# Side-chain changes in a minibinder against an ant SWIM-type domain protein

The target was a SWIM-type domain-containing protein from Formicidae.

Target sequence: MSLETSGMNLNSLLVSTDPDQQVANDVSQSLTMYDLKYANFVDHALQKAADDFEREKKFSDQNLLKLYKLFNGTFERALDLYEQRRVTQISTVNTIITEPCKNADEASWLMQVKGHSGALYTLFPEINYCTCSAFRQQVLTDRSAFTCKHVLAVWLASVDKEKLLHQQLMQKQFDSLLLHQASDERDTF

Starting minibinder: MSEKEEILKIFEKILKRFGGEADVDLEVLKERLEKYDEEQLKLIVKLAENLEEGVEEHEKRKRPSSAIAGLMEVVYMAVDDPEDVEKLQRSL

Backbone model:
């Protein structure tokens, strides 16, 4: 199958361009061209690990060690979430779909990670962004980390789909989740 | 200085500063570079220069030294496969 199904793009950080938001301007100022450049090296490592998983049906020790070097403790925590099956793909229940459209299904889903405290983190697929405090502080503000454990856990479960849970919501519930997610992103600065 | 020498110098410089965790062998890297023509070597020089800039940013942001080793290994492994070099260069 296509290698594109396992792609995550760390360069896909969301940046608000609202001219009336001073907090959004401060966050965007912390992003640099150099961070974007070497995030490509990290994305390459993720893609290679995903490609190897597709062939071997497991993460090799060599790939796990490399990812542990790149992400350190964040990767360890992401592995815990993934191994415990705390990642769920959320899609819609479409009562009109009698012949599923693959592209429509892929365009209409979110990912959700359940933290140990019971907190739920909703993420867009294939986008390097999370509303959690670690992402805000360590990725956006301090730039001391490439991403958070939730994004990495979603990536792990997208590669090894046996660890991925599935849940279907009615369209109204799904739309409410999308709207809540957009509101939370604006409130976190 | 030839492109191969420039690439090896960049890796050697980073290894001397940060090298304890990196699984990089400069003689193997030298052998891997032999498969590339002049234009491809110029692309690999740019990858090595971008790596060096990324290492400086890591230090500035106080990111872990293991991440520097990991970044070096990404480029080192990509140089083993011309297709990987092209993919990585296109994303920069």
């Amino acid at each position: 199958m296509s290698l594109e199904t396992s792609g995550m793009n760390l360069n896909s950080l969301l940046v608000s361009t609202d001219p009336d938001q001073q907090v959004a301007n401060d966050v965007s100022q912390s992003l640099t061209m150099y961070d974007l450049k070497y995030a490509n090296f990290v994305d390459h490592a993720l893609q290679k690990a995903a490609d190897d998983f597709e062939r071997e049906k497991k993460f090799s020790d060599q790939n796990l060690l490399k990812l542990y070097k790149l992400f350190n403790g964040t990767f360890e925590r992401a592995l815990d979430l993934y191994e415990q099956r705390r990642v769920t793909q959320i899609s819609t229940v479409n009562t009109i779909i009698t012949e599923p459209c693959k592209n429509a299904d892929e365009a209409s889903w979110l990912m959700q990670v359940k933290g140990h405290s019971g907190a739920l983190y909703t993420l867009f697929p294939e986008i390097n962004y999370c509303t959690c405090s670690a992402f805000r502080q360590q990725v956006l503000t301090d730039r001391s980390a490439f991403t958070c454990k939730h994004v990495l856990a979603v990536w792990l479960a997208s590669v090894d789909k046996e660890k991925l849970l599935h849940q279907q919501l009615m369209q109204k519930q799904f739309d409410s989740l999308l709207l809540h997610q957009a509101s939370d992103e604006r409130d976190t600065f | 200085m030839s492109e191969k020498e420039e690439i090896l110098k960049i890796f050697e410089k980073i290894l001397k500063r940060f090298g304890g965790e990196a699984d990089v062998d400069l003689e193997v890297l030298k052998e891997r570079l032999e498969k590339y023509d002049e234009e491809q070597l110029k692309l690999i020089v740019k990858l090595a220069e971008n790596l060096e800039e990324g290492v400086e940013e890591h230090e500035k942001r106080k990111r872990p030294s293991s991440a520097i080793a990991g970044l070096m290994e990404v480029v080192y492994m990509a140089v083993d496969d011309p297709e990987d070099v092209e993919k990585l260069q296109r994303s920069l």

All structures and binding effects here were predicted, not measured, and may be mistaken.

## Step 1: R63->E

In the starting design, the first template, loop residue R63 formed a salt bridge with target D35, hydrogen-bonded to the target's R143 backbone and rested against its S144. With R63->E, the design underperformed in silico. Glutamate only grazed target Y38 and R143, and binder P64 and A67 lost packing contacts. The shorter side chain probably anchored the loop less well.

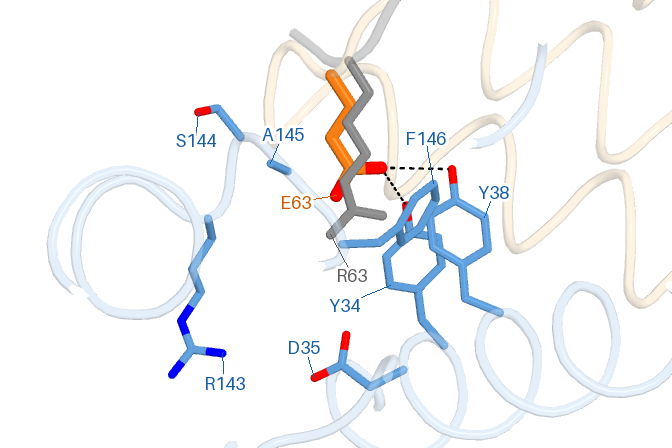
R63->E is shown with the old side chain gray, the new one orange and target residues, including D35, R143 and S144, blue. In every panel, a dashed line is a polar contact in that particular model; only those that persist from model to model count as bonds in the text.

## Step 2: L51->F/V74->W

Binder L51 in helix 3 and V74 in helix 4 both leaned on target F41. Making both aromatic gave a far poorer predicted binder. No reliable binding pose emerged. The rings may have overcrowded the space around F41, though neither change was tested alone.

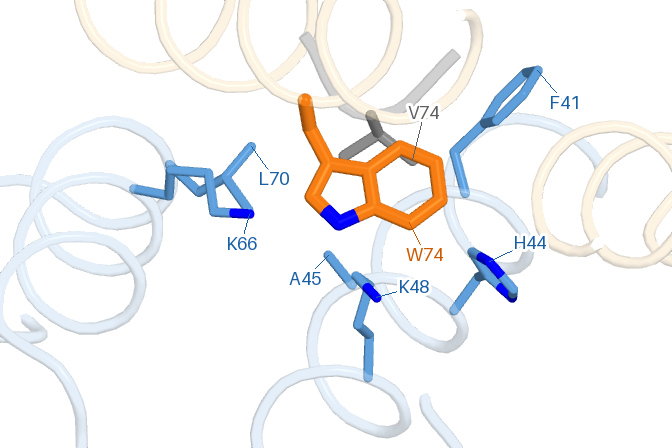
V74->W is shown near target F41, H44, K66 and L70.

## Step 3: R63->N/S66->D

This step changed binder R63, which touched target D35, R143 and S144, and binder S66 in helix 4, which hydrogen-bonded to target N72 and the K69 backbone. The pair was far inferior by the score. The binder could not be placed with confidence, perhaps because two neighboring attachment points were disturbed together.

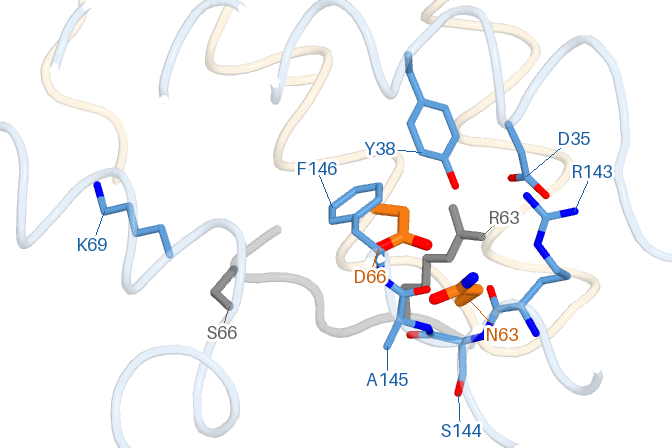
R63->N/S66->D is laid onto the template's pose beside target D35, K69 and R143.

## Step 4: R63->N

Here R63->N came alone, replacing the arginine that reached target D35, R143 and S144. It underperformed heavily in silico. Again there was no dependable pose, so this change could account for step 3 without S66->D. Since neutral asparagine fared worse than glutamate, lost reach and packing seemed a likelier cause than charge alone.

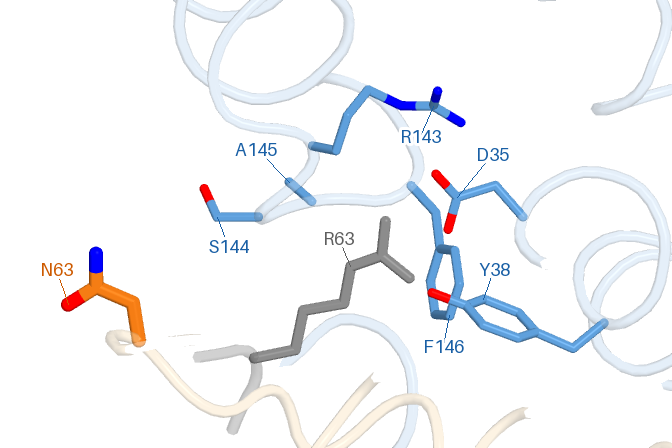
R63->N is laid onto the template's pose near target D35, Y38, R143 and S144.

## Step 5: S91->R

Binder S91 in helix 5 touched target N40 and hydrogen-bonded to it through its own backbone. S91->R outperformed the template in silico and was carried forward. Arginine kept both interactions and extended to target D43 and H44. Nearby, binder D84 gained a hydrogen bond to target H44 and lost its salt bridge with target K48. The longer side chain probably helped by covering more of the target helix, with its positive charge suiting acidic D43.

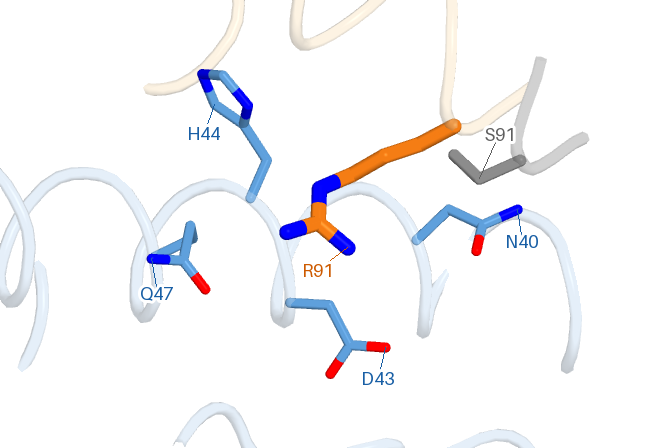
S91->R is shown with target N40, D43, H44 and Q47.

## Step 6: S66->W/L71->D

Both changes fell in binder helix 4, where S66 bonded to target K69 and N72, and L71 nestled among target Y38, F41 and L70. The result was a much poorer predicted binder. It had no trustworthy pose. Burying aspartate in a hydrophobic patch would be costly, and tryptophan may not have fitted the serine's space, but their effects could not be separated.

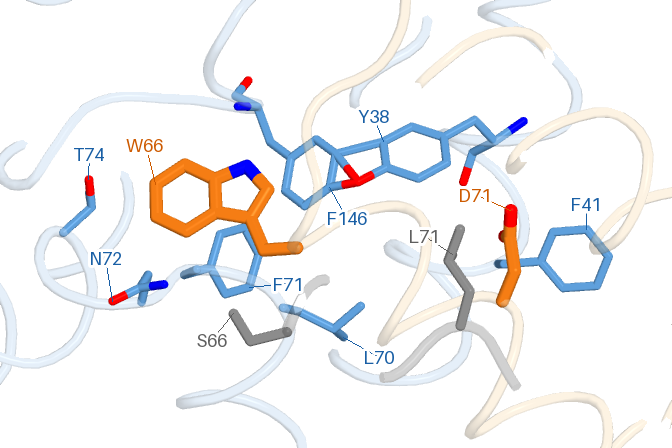
S66->W/L71->D is laid onto the template's pose beside target Y38, F41, L70 and N72.

## Step 7: H58->R

In the template, H58 of binder helix 3 lay against target Y38. H58->R proved inferior by the score. Arginine still touched Y38, but binder P64 lost its packing with target N72, as did binder A67 and L71 with target L70. Accommodating the longer side chain may have loosened the adjoining interface.

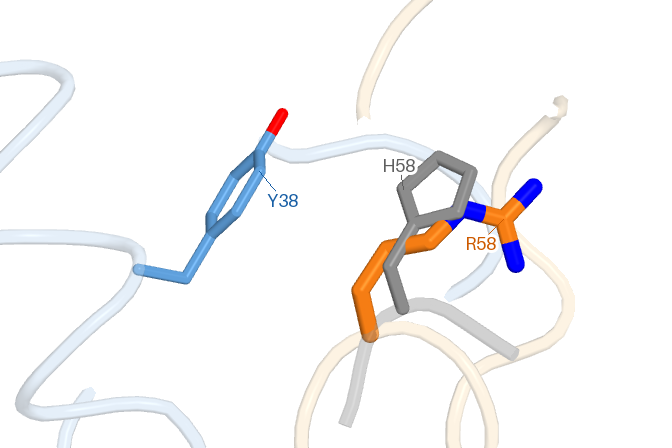
H58->R is shown next to target Y38.

## Step 8: E57->K/E73->L

Binder E57 in helix 3 touched target Y34 and sat near the like charge of target D35, while binder E73 in helix 4 formed a salt bridge with target K69. Replacing both made a poorer predicted binder. It adopted a different pose, in which K57 had no consistent partner and L73 met target L178, L179 and A182. Trading a salt bridge for exposed hydrophobic surface may have favored that site, although either change could have contributed.

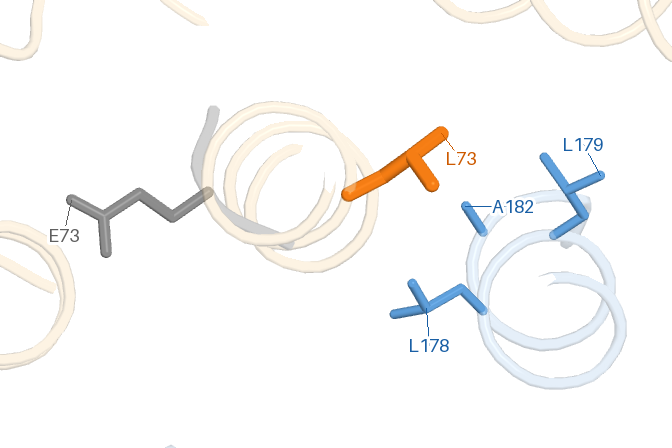
E73->L is shown near target L178, L179 and A182, with the old binder laid onto the new pose.

## Step 9: D84->N

Binder D84 in helix 5 hydrogen-bonded to target H44 and rested against target K48. By the score, D84->N was far inferior. No convincing complex was predicted. Asparagine is nearly the same size as aspartate, which suggested that the negative charge mattered near H44 and K48, even without a direct salt bridge.

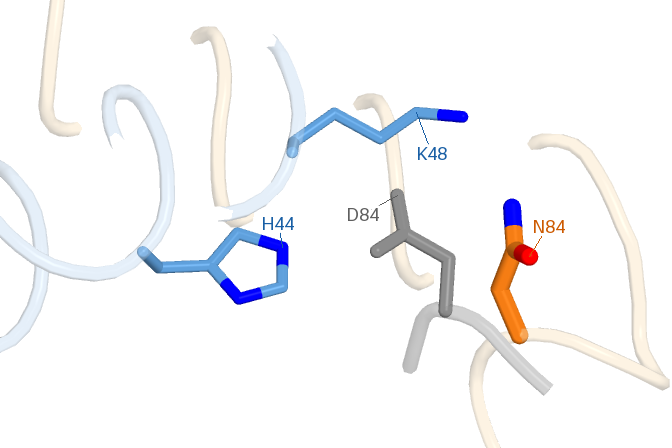
D84->N is laid onto the template's pose beside target H44 and K48.

## Step 10: L88->I

Binder L88, also in helix 5, pressed against target F41 and H44. L88->I underperformed by a wide margin in silico. Isoleucine touched the same residues, but the pose shifted, costing binder S66 its packing with target K69 and binder R91 its packing with target H44. Branching closer to the backbone probably spoiled a snug fit.

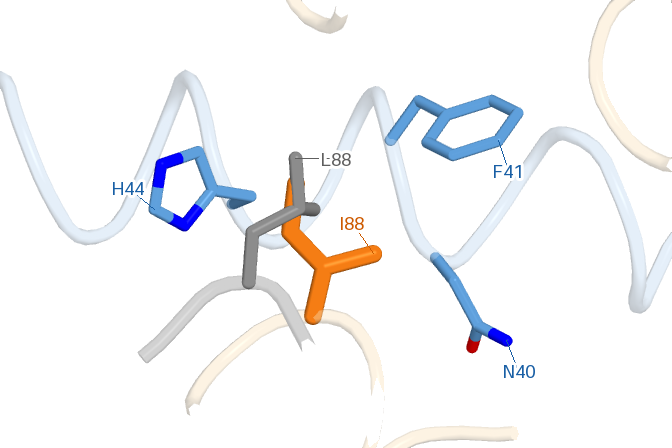
L88->I is shown with target N40, F41 and H44.

## Step 11: L88->T

The same binder leucine, seated on target F41 and H44, next became threonine. This was a far poorer predicted binder. Its placement was uncertain, plausibly because a shorter, polar side chain with isoleucine's early branching could not cover those rings.

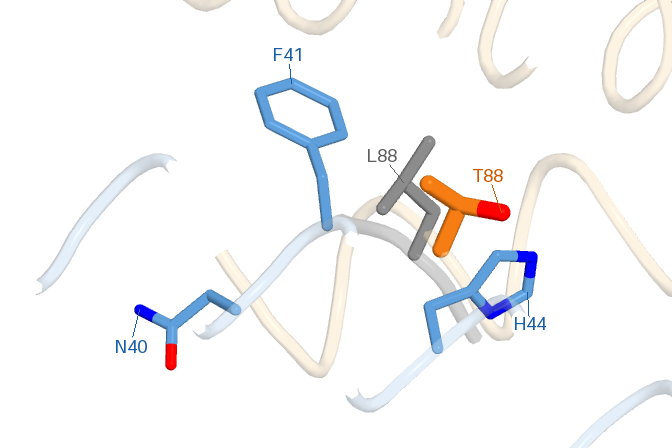
L88->T is shown beside target N40, F41 and H44.

## Step 12: K87->T/L88->S

In binder helix 5, K87 only brushed target H44 and D51, whereas L88 sat firmly on target F41 and H44. The double change was greatly inferior by the score. It yielded no reliable pose. Given steps 10 and 11, losing leucine was the likelier cause, and the effect of K87->T remained unknown.

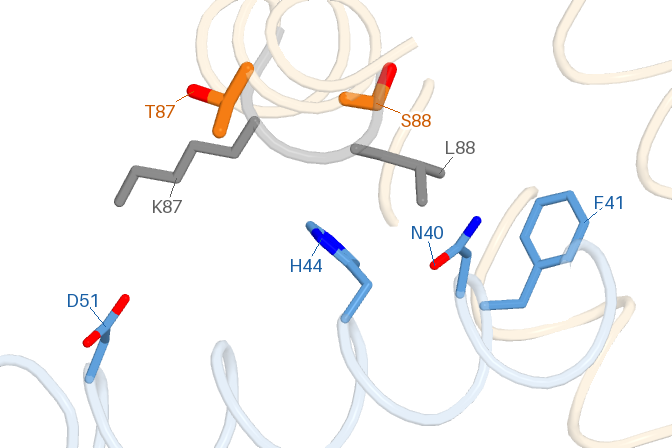
K87->T/L88->S is laid onto the template's pose near target F41, H44 and D51.

## Step 13: D84->T

Threonine replaced binder D84, the partner of target H44 and K48. In silico, the variant underperformed severely. No pose could be assigned with confidence. As with asparagine, the missing charge was a plausible reason, and threonine also tends to suit helices poorly.

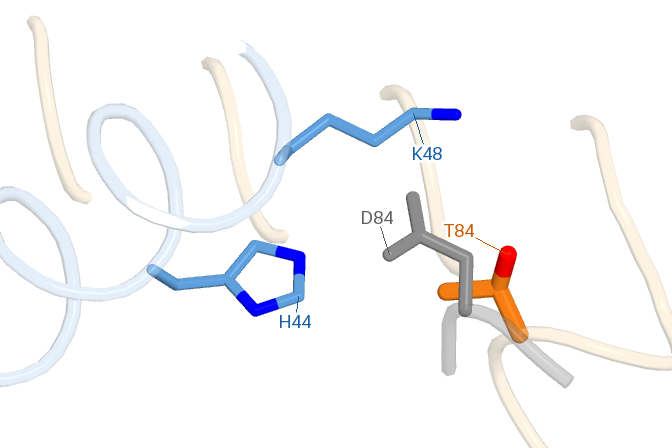
D84->T is laid onto the template's pose next to target H44 and K48.

## Step 14: R63->F/L92->M

In this template, binder R63 lay against target Y38, S144 and F146 and bonded to the R143 backbone, without its original salt bridge. L92, at the binder's C-terminus, touched target N40 and F41. R63->F/L92->M was superior by the score and became the template.

Binder F63 settled against target Y38, S144 and A145, while M92 kept leucine's partners and binder E57 lost contact with target Y34. Position 63 apparently called for a large packing surface more than a positive charge, which would also fit the glutamate and asparagine results. Neither change was isolated, however, so the gain belonged to the pair.

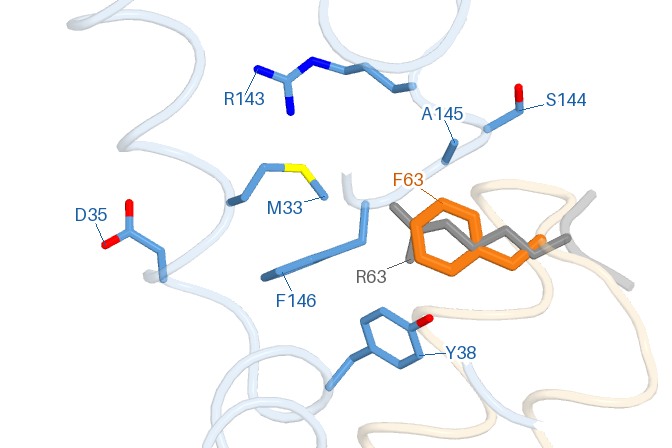
R63->F is shown among target Y38, R143, S144, A145 and F146.

## Step 15: D84->Y

Binder D84 still bonded to target H44 and touched target K48 in the new template. D84->Y produced a much poorer predicted binder. It lacked a credible pose. Three neutral replacements of different shapes had now fared alike, strengthening the inference that this site favored a carboxylate.

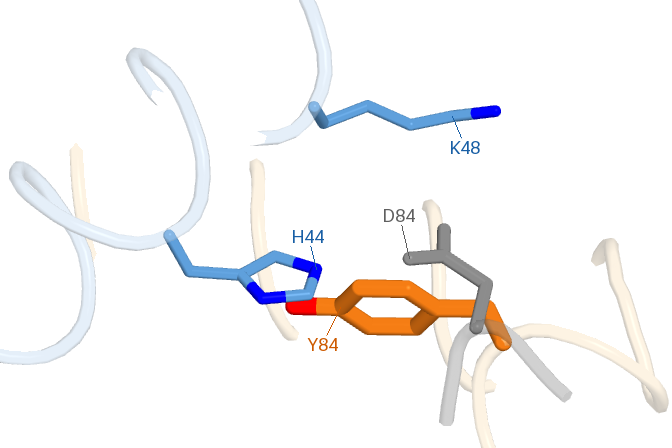
D84->Y is laid onto the template's pose near target H44 and K48.

## Step 16: A67->S/L71->I

In binder helix 4, A67 shared a backbone hydrogen bond with target K69 and touched target L70, while L71 contacted target Y38, F41 and L70. A67->S/L71->I was about level with the template by the score and was not carried forward.

Serine kept the backbone bond and added a hydrogen bond to the target's L70 backbone, whereas isoleucine held Y38 and F41 but lost L70. Binder V74 gained contact with target H44, and binder M77 parted from target Q62. These small gains and losses may have cancelled out.

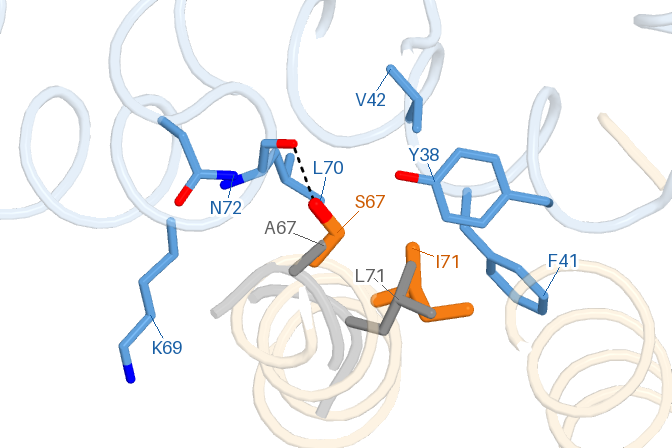
A67->S/L71->I is shown with target Y38, F41, K69 and L70.

## The resulting design

The best design came from step 14 and carried R63->F/S91->R/L92->M. It was a far better predicted binder than the start.

Final sequence: MSEKEEILKIFEKILKRFGGEADVDLEVLKERLEKYDEEQLKLIVKLAENLEEGVEEHEKRKFPSSAIAGLMEVVYMAVDDPEDVEKLQRRM

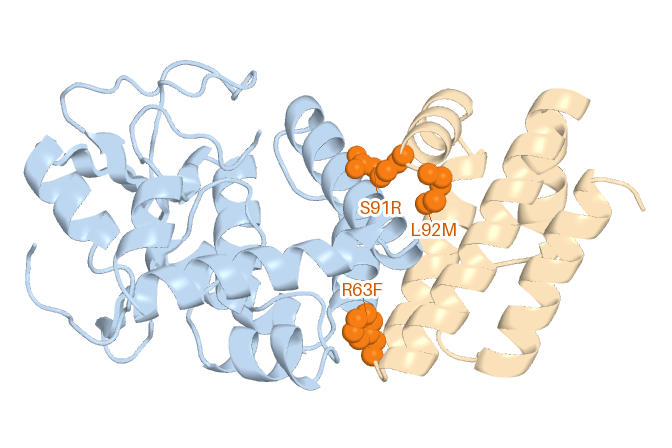
The whole final complex is shown with the target pale blue, the binder pale orange and side chains that differ from the start as orange spheres.

## What this target wants from a binder

The predictions favored a closely fitted hydrophobic center, with binder L71, V74, V75, L88 and M92 gathered around target F41. Position 88 called for leucine, as even isoleucine was costly. Position 71 tolerated isoleucine, at least alongside S67.

Around that center, the predictions favored aspartate at binder position 84 facing target H44 and K48, and arginine at 91 reaching across target N40, D43 and H44. Binder position 63 did best with a large side chain against target Y38 and the S144 loop, namely phenylalanine, tested together with M92. Binder S66, A67 and E73 supplied polar links to target K69 in every template.

The predictions argued against short polar residues at binder position 63, neutral ones at 84, early branching at 88 and arginine at 58. They also disfavored the paired changes that put aromatics at 51 and 74, tryptophan at 66 with aspartate at 71, or lysine at 57 with leucine at 73.